User: What chemical problem does this site on the REase AHJR-like domain-containing protein from the Microgenomates group pose for a 92-residue minibinder?

Target sequence: MDEHQKLVNLLIGALQKDGYEVLRAVGANYPDPYTIGRHEPDIIARDSTGLLVIGEAKTHDDISSERSQQQYLDFSSRVMSEGMLKGRPVPLHIIVPEGSSNLLRQTLSILGLSTKIGSKIFIWVE

Starting binder: QSLRELFEEFARQFPPEEAALLRRFQASAGPSPSALRRLMRQFIVSQAARKGGDYDLSSETVNALVRSLMPPSYRERWEELASGEDEYPVTR

Advisor: The site mixes nonpolar side chains, exposed backbone and charges of both signs. A binder has to cover the greasy parts while offering partners to the polar groups it takes away from water. All structures here are predicted, and every verdict on binding comes from scoring those models, not from measurement.

User: Ser59, in the binder's fourth helix, hydrogen-bonds to the backbone of target Thr115 and Ile117. What does S59T do?

Advisor: It is predicted to strengthen binding greatly, and this design becomes the current lead. Thr59 keeps those bonds, adds others to target Thr115 and Ser119, and nestles against Gly118 and Ser119. Threonine retains the hydroxyl and adds a methyl group, which probably fills space and steadies the hydroxyl against this loop.

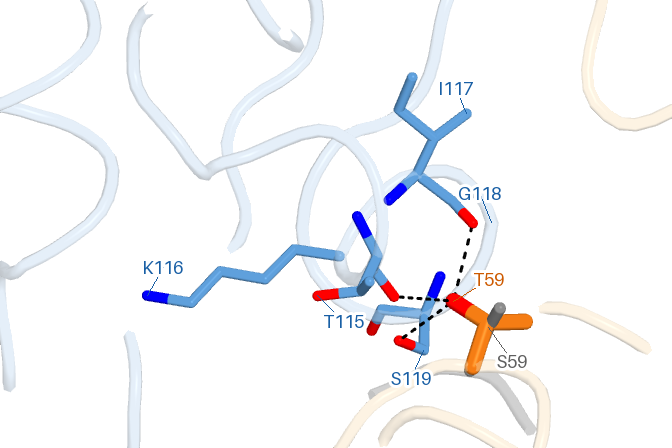
S59T beside target residues Thr115 to Ser119, with the old side chain gray, the new one orange and the target's residues blue. Here and below, any dashes link polar atoms that lie close in one sampled model; the text follows the consensus of the predictions, so the two can differ.

User: In a binder loop, Asp86 touches target Gly118 and hydrogen-bonds through its backbone to Arg105. How does D86W fare?

Advisor: The variant is far inferior by the score. It has no reliable placement on the target, so its contacts are unknown. The bulky indole may not fit, and an acid near the target's arginine is lost.

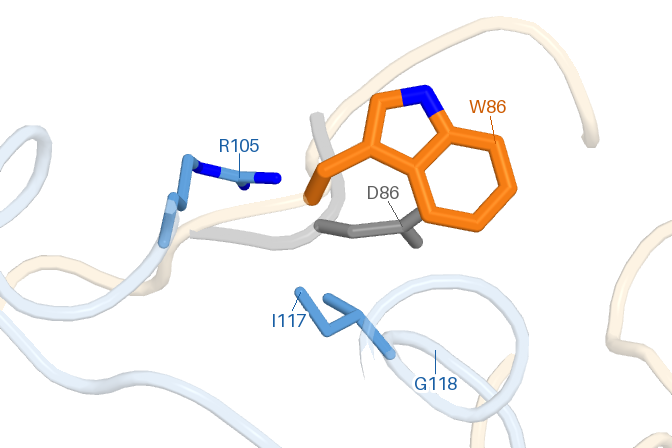
D86W with target Arg105, Ile117 and Gly118.

User: Arg38, in the binder's third helix, forms a salt bridge with target Asp18 and lies against Phe122 and Trp124. What about R38S?

Advisor: That makes a much poorer predicted binder. Ser38 keeps only the Phe122 contact. Arginine apparently does two jobs, pairing with the acid and covering aromatic surface, and serine lacks the charge and reach to replace it.

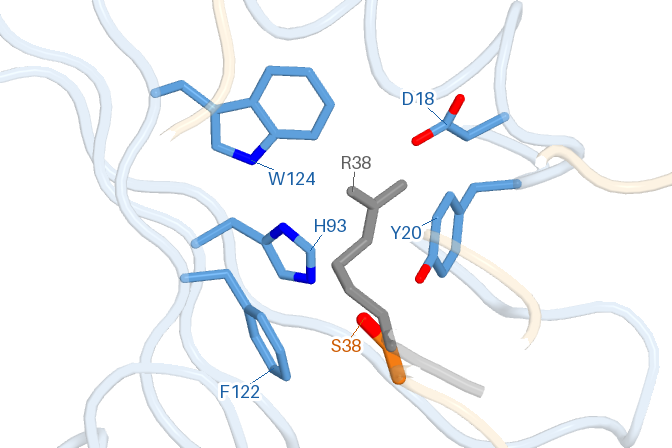
R38S with target Asp18, Tyr20, His93, Phe122 and Trp124.

User: The binder's loop residue Asp56 makes a salt bridge with target Lys116. What happens with D56S?

Advisor: The score is essentially unchanged, and the current lead stays. Ser56 only grazes Lys116. The ion pair seems to contribute little, perhaps because water competes for both charges.

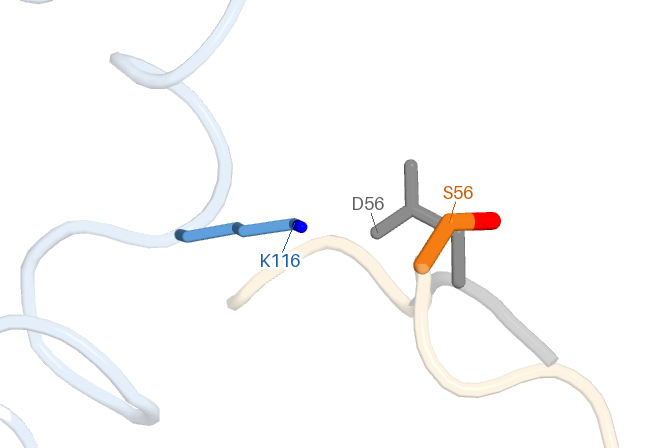
D56S with target Lys116.

User: Val62, in the binder's fourth helix, rests against target Ser119. How does V62S compare?

Advisor: Binding is predicted to weaken. Ser62 hardly reaches Ser119, and binder Thr59 also loses its packing against that residue. Valine's branched, nonpolar side chain probably helps seat this helix on the target's loop.

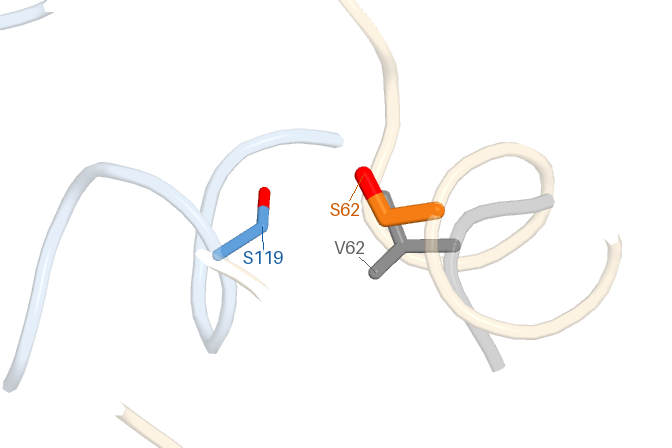
V62S with target Ser119.

User: Tyr88, in the binder's tail, lies against target Phe122 and Trp124 and pairs its backbone with Ile123 and Val125. What comes of Y88R?

Advisor: Predicted binding weakens sharply, and the model cannot settle on a bound arrangement. Arginine has the same backbone groups, so the likely cause is trading a ring suited to aromatic neighbors for a flexible, charged chain.

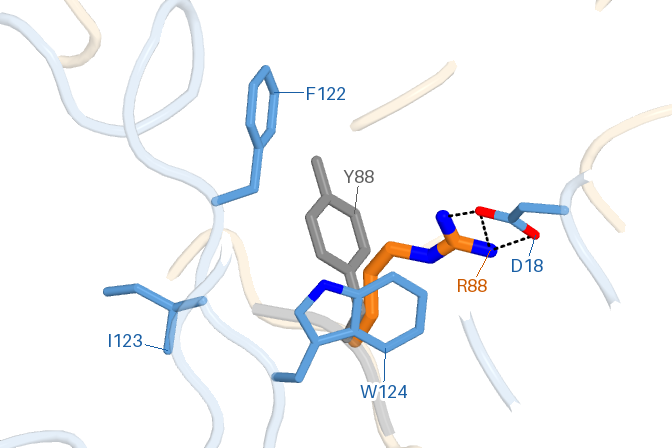
Y88R with target Asp18, Phe122, Ile123 and Trp124.

User: Ala29, in the binder's second helix, just brushes target Asp18 and Gly19. What is the effect of A29P?

Advisor: By the score it is far inferior, with no trustworthy complex to inspect. Such faint contacts hardly explain the drop. Proline lacks an amide hydrogen and restricts the backbone, so it may distort the helix.

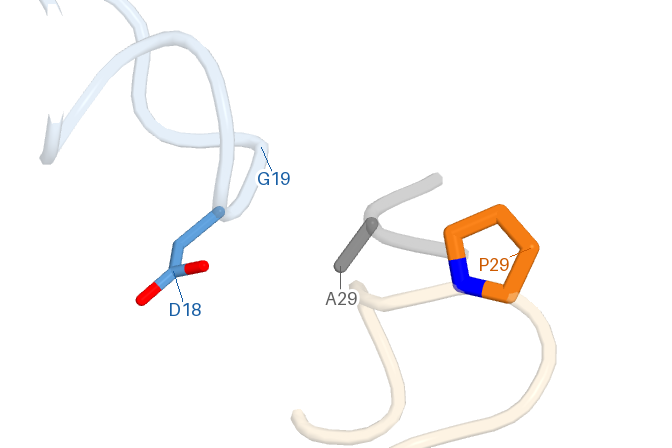
A29P laid onto the earlier design's pose, with target Asp18 and Gly19.

User: Back at binder Asp86, next to target Arg105 and Gly118, what does D86K give?

Advisor: A much poorer predicted binder, whose position on the target is uncertain. Lysine could be repelled by Arg105, but neutral tryptophan also fares badly. Together they suggest that aspartate's small size, its negative charge or both suit this spot.

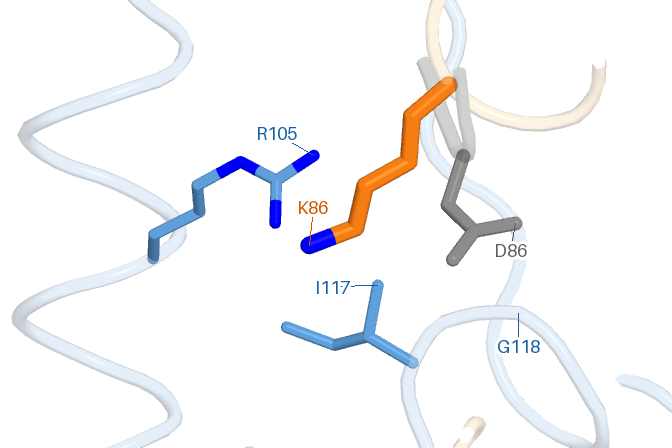
D86K laid onto the earlier design's pose, with target Arg105, Ile117 and Gly118.

User: And A29Q, replacing the binder alanine that skims target Asp18 and Gly19?

Advisor: It is about level by the score and is not carried forward. Gln29 makes only glancing contact with target Asp18 and Tyr20. A longer side chain is tolerated, which supports the idea that proline's trouble lies in the backbone.

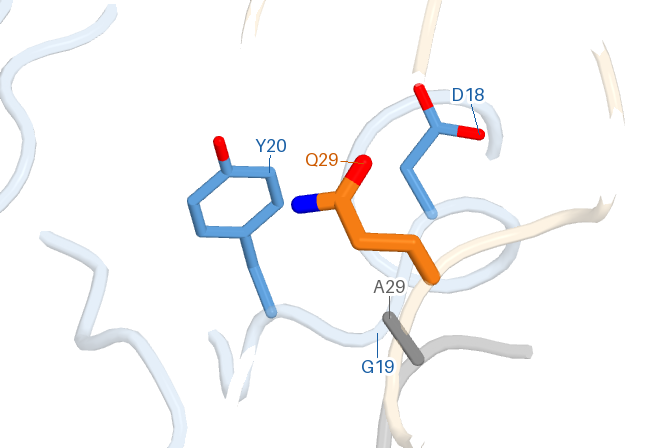
A29Q with target Asp18, Gly19 and Tyr20.

User: What if R38H replaces the binder arginine that pairs with target Asp18 and covers Phe122 and Trp124?

Advisor: The substitution is predicted to weaken binding, though less severely than serine. His38 touches Phe122 but loses the salt bridge and Trp124, while nearby contacts rearrange. Histidine may preserve some useful bulk, but it is shorter than arginine and mostly uncharged.

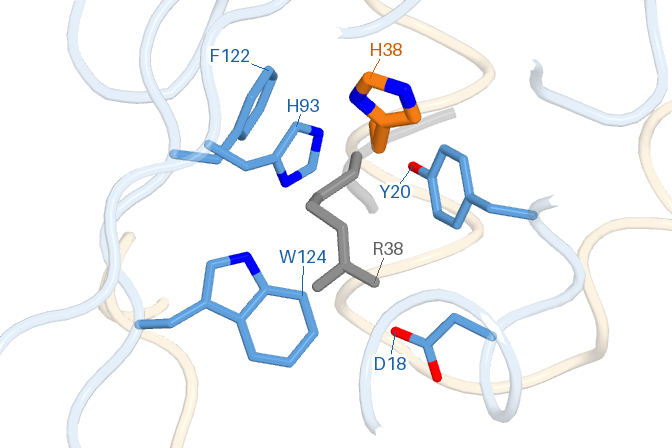
R38H with target Asp18, Tyr20, His93, Phe122 and Trp124.

User: Ala35, in the binder's third helix, makes marginal contact with target Asp18. How does the round with A35V go?

Advisor: It yields a better predicted binder, which takes over as the current lead. Val35 still only grazes Asp18, so its own contacts do not explain the gain. Elsewhere, binder Ala29 now leans on target Asp18, binder Arg38 hydrogen-bonds to target Tyr20, and binder Val90 exchanges target Ala14 for Val125. The added bulk may help position neighboring residues.

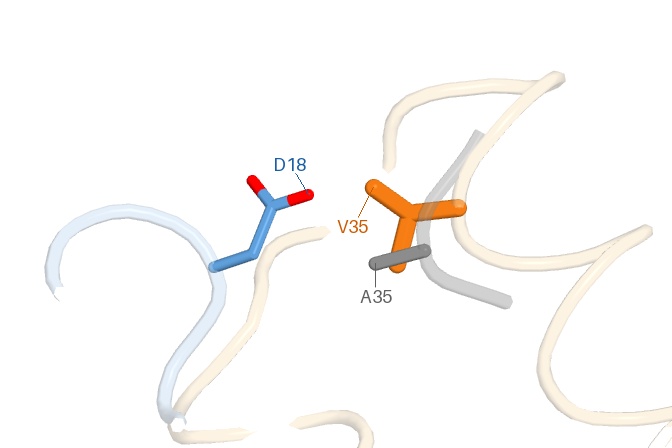
A35V with target Asp18.

User: Gln26, in the binder's second helix, has no lasting contact with the target. What does Q26A change?

Advisor: The score holds about steady, so the current lead keeps Gln26. Alanine makes no consistent contact either. Both residues suit a helix, which may be all this position requires.

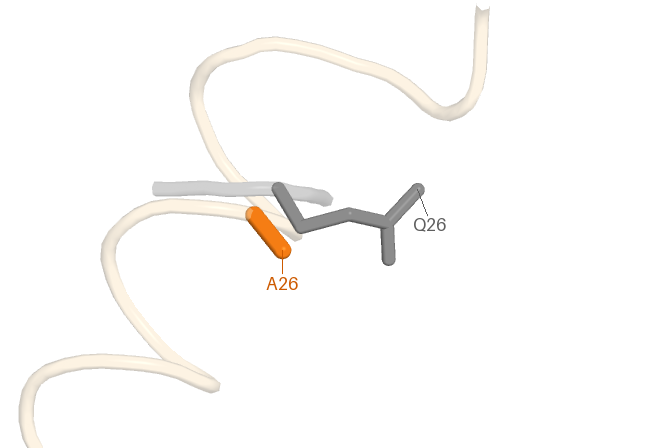
Q26A, with no target residue near enough to be drawn.

User: Gln42, in the binder's third helix, sits against target Phe122. What follows from Q42V?

Advisor: A large predicted weakening of binding, with no dependable docked structure. Valine might seem a natural partner for phenylalanine, but it is shorter, branches close to the backbone and favors helices less. Lost reach or a poor fit could be responsible.

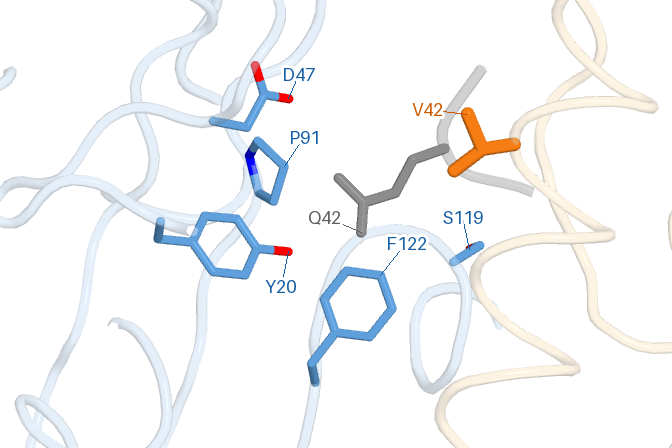
Q42V with target Tyr20, Asp47, Pro91, Ser119 and Phe122.

User: The binder's loop residue Leu57 lightly touches target Lys116 and Ser119. How about L57P?

Advisor: This design is far inferior by the score, and its binding mode is unresolved. Little direct contact is at stake, so proline may instead bend the loop that leads into binder Thr59.

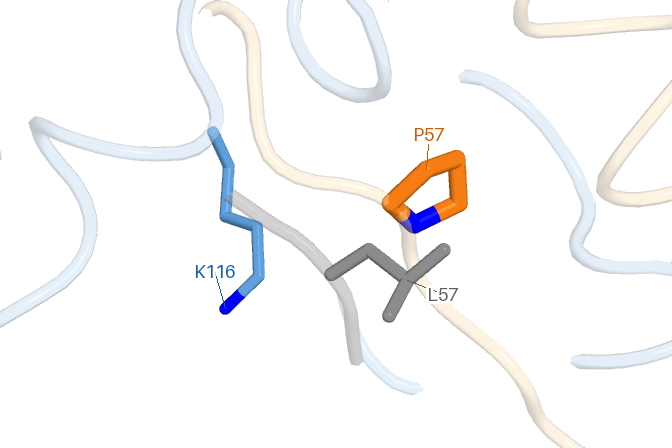
L57P laid onto the earlier design's pose, with target Lys116.

User: In that same binder loop, Tyr55 lies against target Val79 and Pro89. Where does Y55T leave things?

Advisor: It is superior by the score and becomes the current lead. Thr55 keeps Pro89 and gives up Val79, while binder Val90 regains target Ala14. A smaller residue may let the binder settle more comfortably, though the contacts offer no clear explanation.

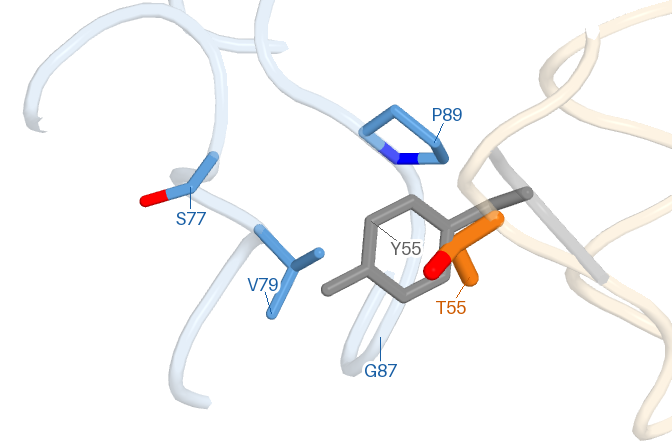
Y55T with target Ser77, Val79, Gly87 and Pro89.

User: Pro31, in the loop after the binder's second helix, makes no regular contact with the target. What does P31L do?

Advisor: The result is a poorer predicted binder. Leu31 also stays clear of the target, yet binder Arg41 loses its contact with target Ser119, and binder Ala49 with target Pro89. Proline's rigidity probably helps orient the third helix, which carries both.

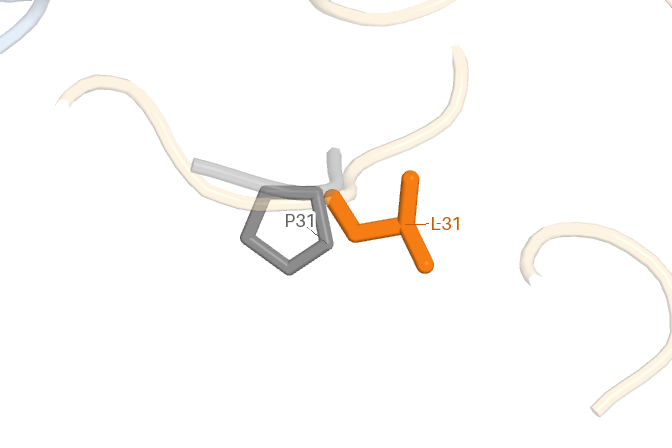
P31L, with no target residue near enough to be drawn.

User: Phe25, in the binder's second helix, presses against target Tyr20, Asp47 and Ser48. How does F25M turn out?

Advisor: Predicted binding is much the same, and the substitution is not kept. Met25 shifts to target Thr49, which binder Leu21 now touches too. The new packing may offset the old, suggesting that a ring is optional here.

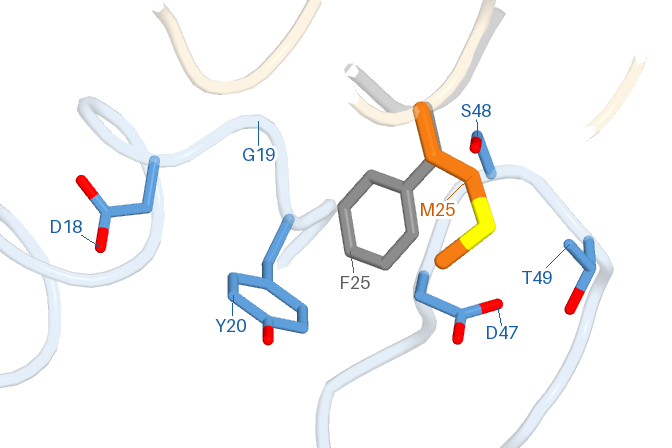
F25M with target Asp18, Gly19, Tyr20, Asp47, Ser48 and Thr49.

User: Which design is best overall?

Advisor: The one carrying S59T, A35V and Y55T. It is far superior to the starting binder by the score, and its interface is predicted with confidence.

Final sequence: QSLRELFEEFARQFPPEEAALLRRFQASAGPSPSVLRRLMRQFIVSQAARKGGDTDLSTETVNALVRSLMPPSYRERWEELASGEDEYPVTR

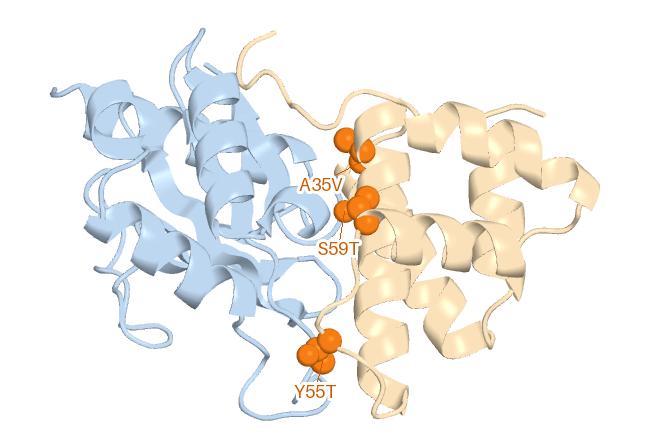
The whole final complex, with the target pale blue, the binder pale orange and the side chains that differ from the start as orange spheres.

User: So what does this target want from a binder?

Advisor: The predictions favor cover for the target's aromatic pair, Phe122 and Trp124. Binder Tyr88 supplies a ring and backbone pairing, Gln42 reaches Phe122, and Arg38 adds a long, positive side chain that also engages target Asp18. Binder Val90 extends the backbone pairing amid nonpolar residues and Glu87 bridges to target Arg105, although neither is tested by substitution.

Along the target's loop from Thr115 to Ser119, the models prefer compact binder residues: threonine at 59 for hydrogen bonds and packing, nonpolar valine at 62, and a small acid at 86. Elsewhere in the binder, they favor valine over alanine at 35, threonine over tyrosine at 55, and the original proline at 31. Positions 25, 26 and 56 tolerate the replacements tried, and 29 accepts glutamine.

The changes to avoid, by these predictions, are proline at binder positions 29 and 57, bulky or positive residues at 86, arginine at 88, and the shorter side chains tried at 38 and 42.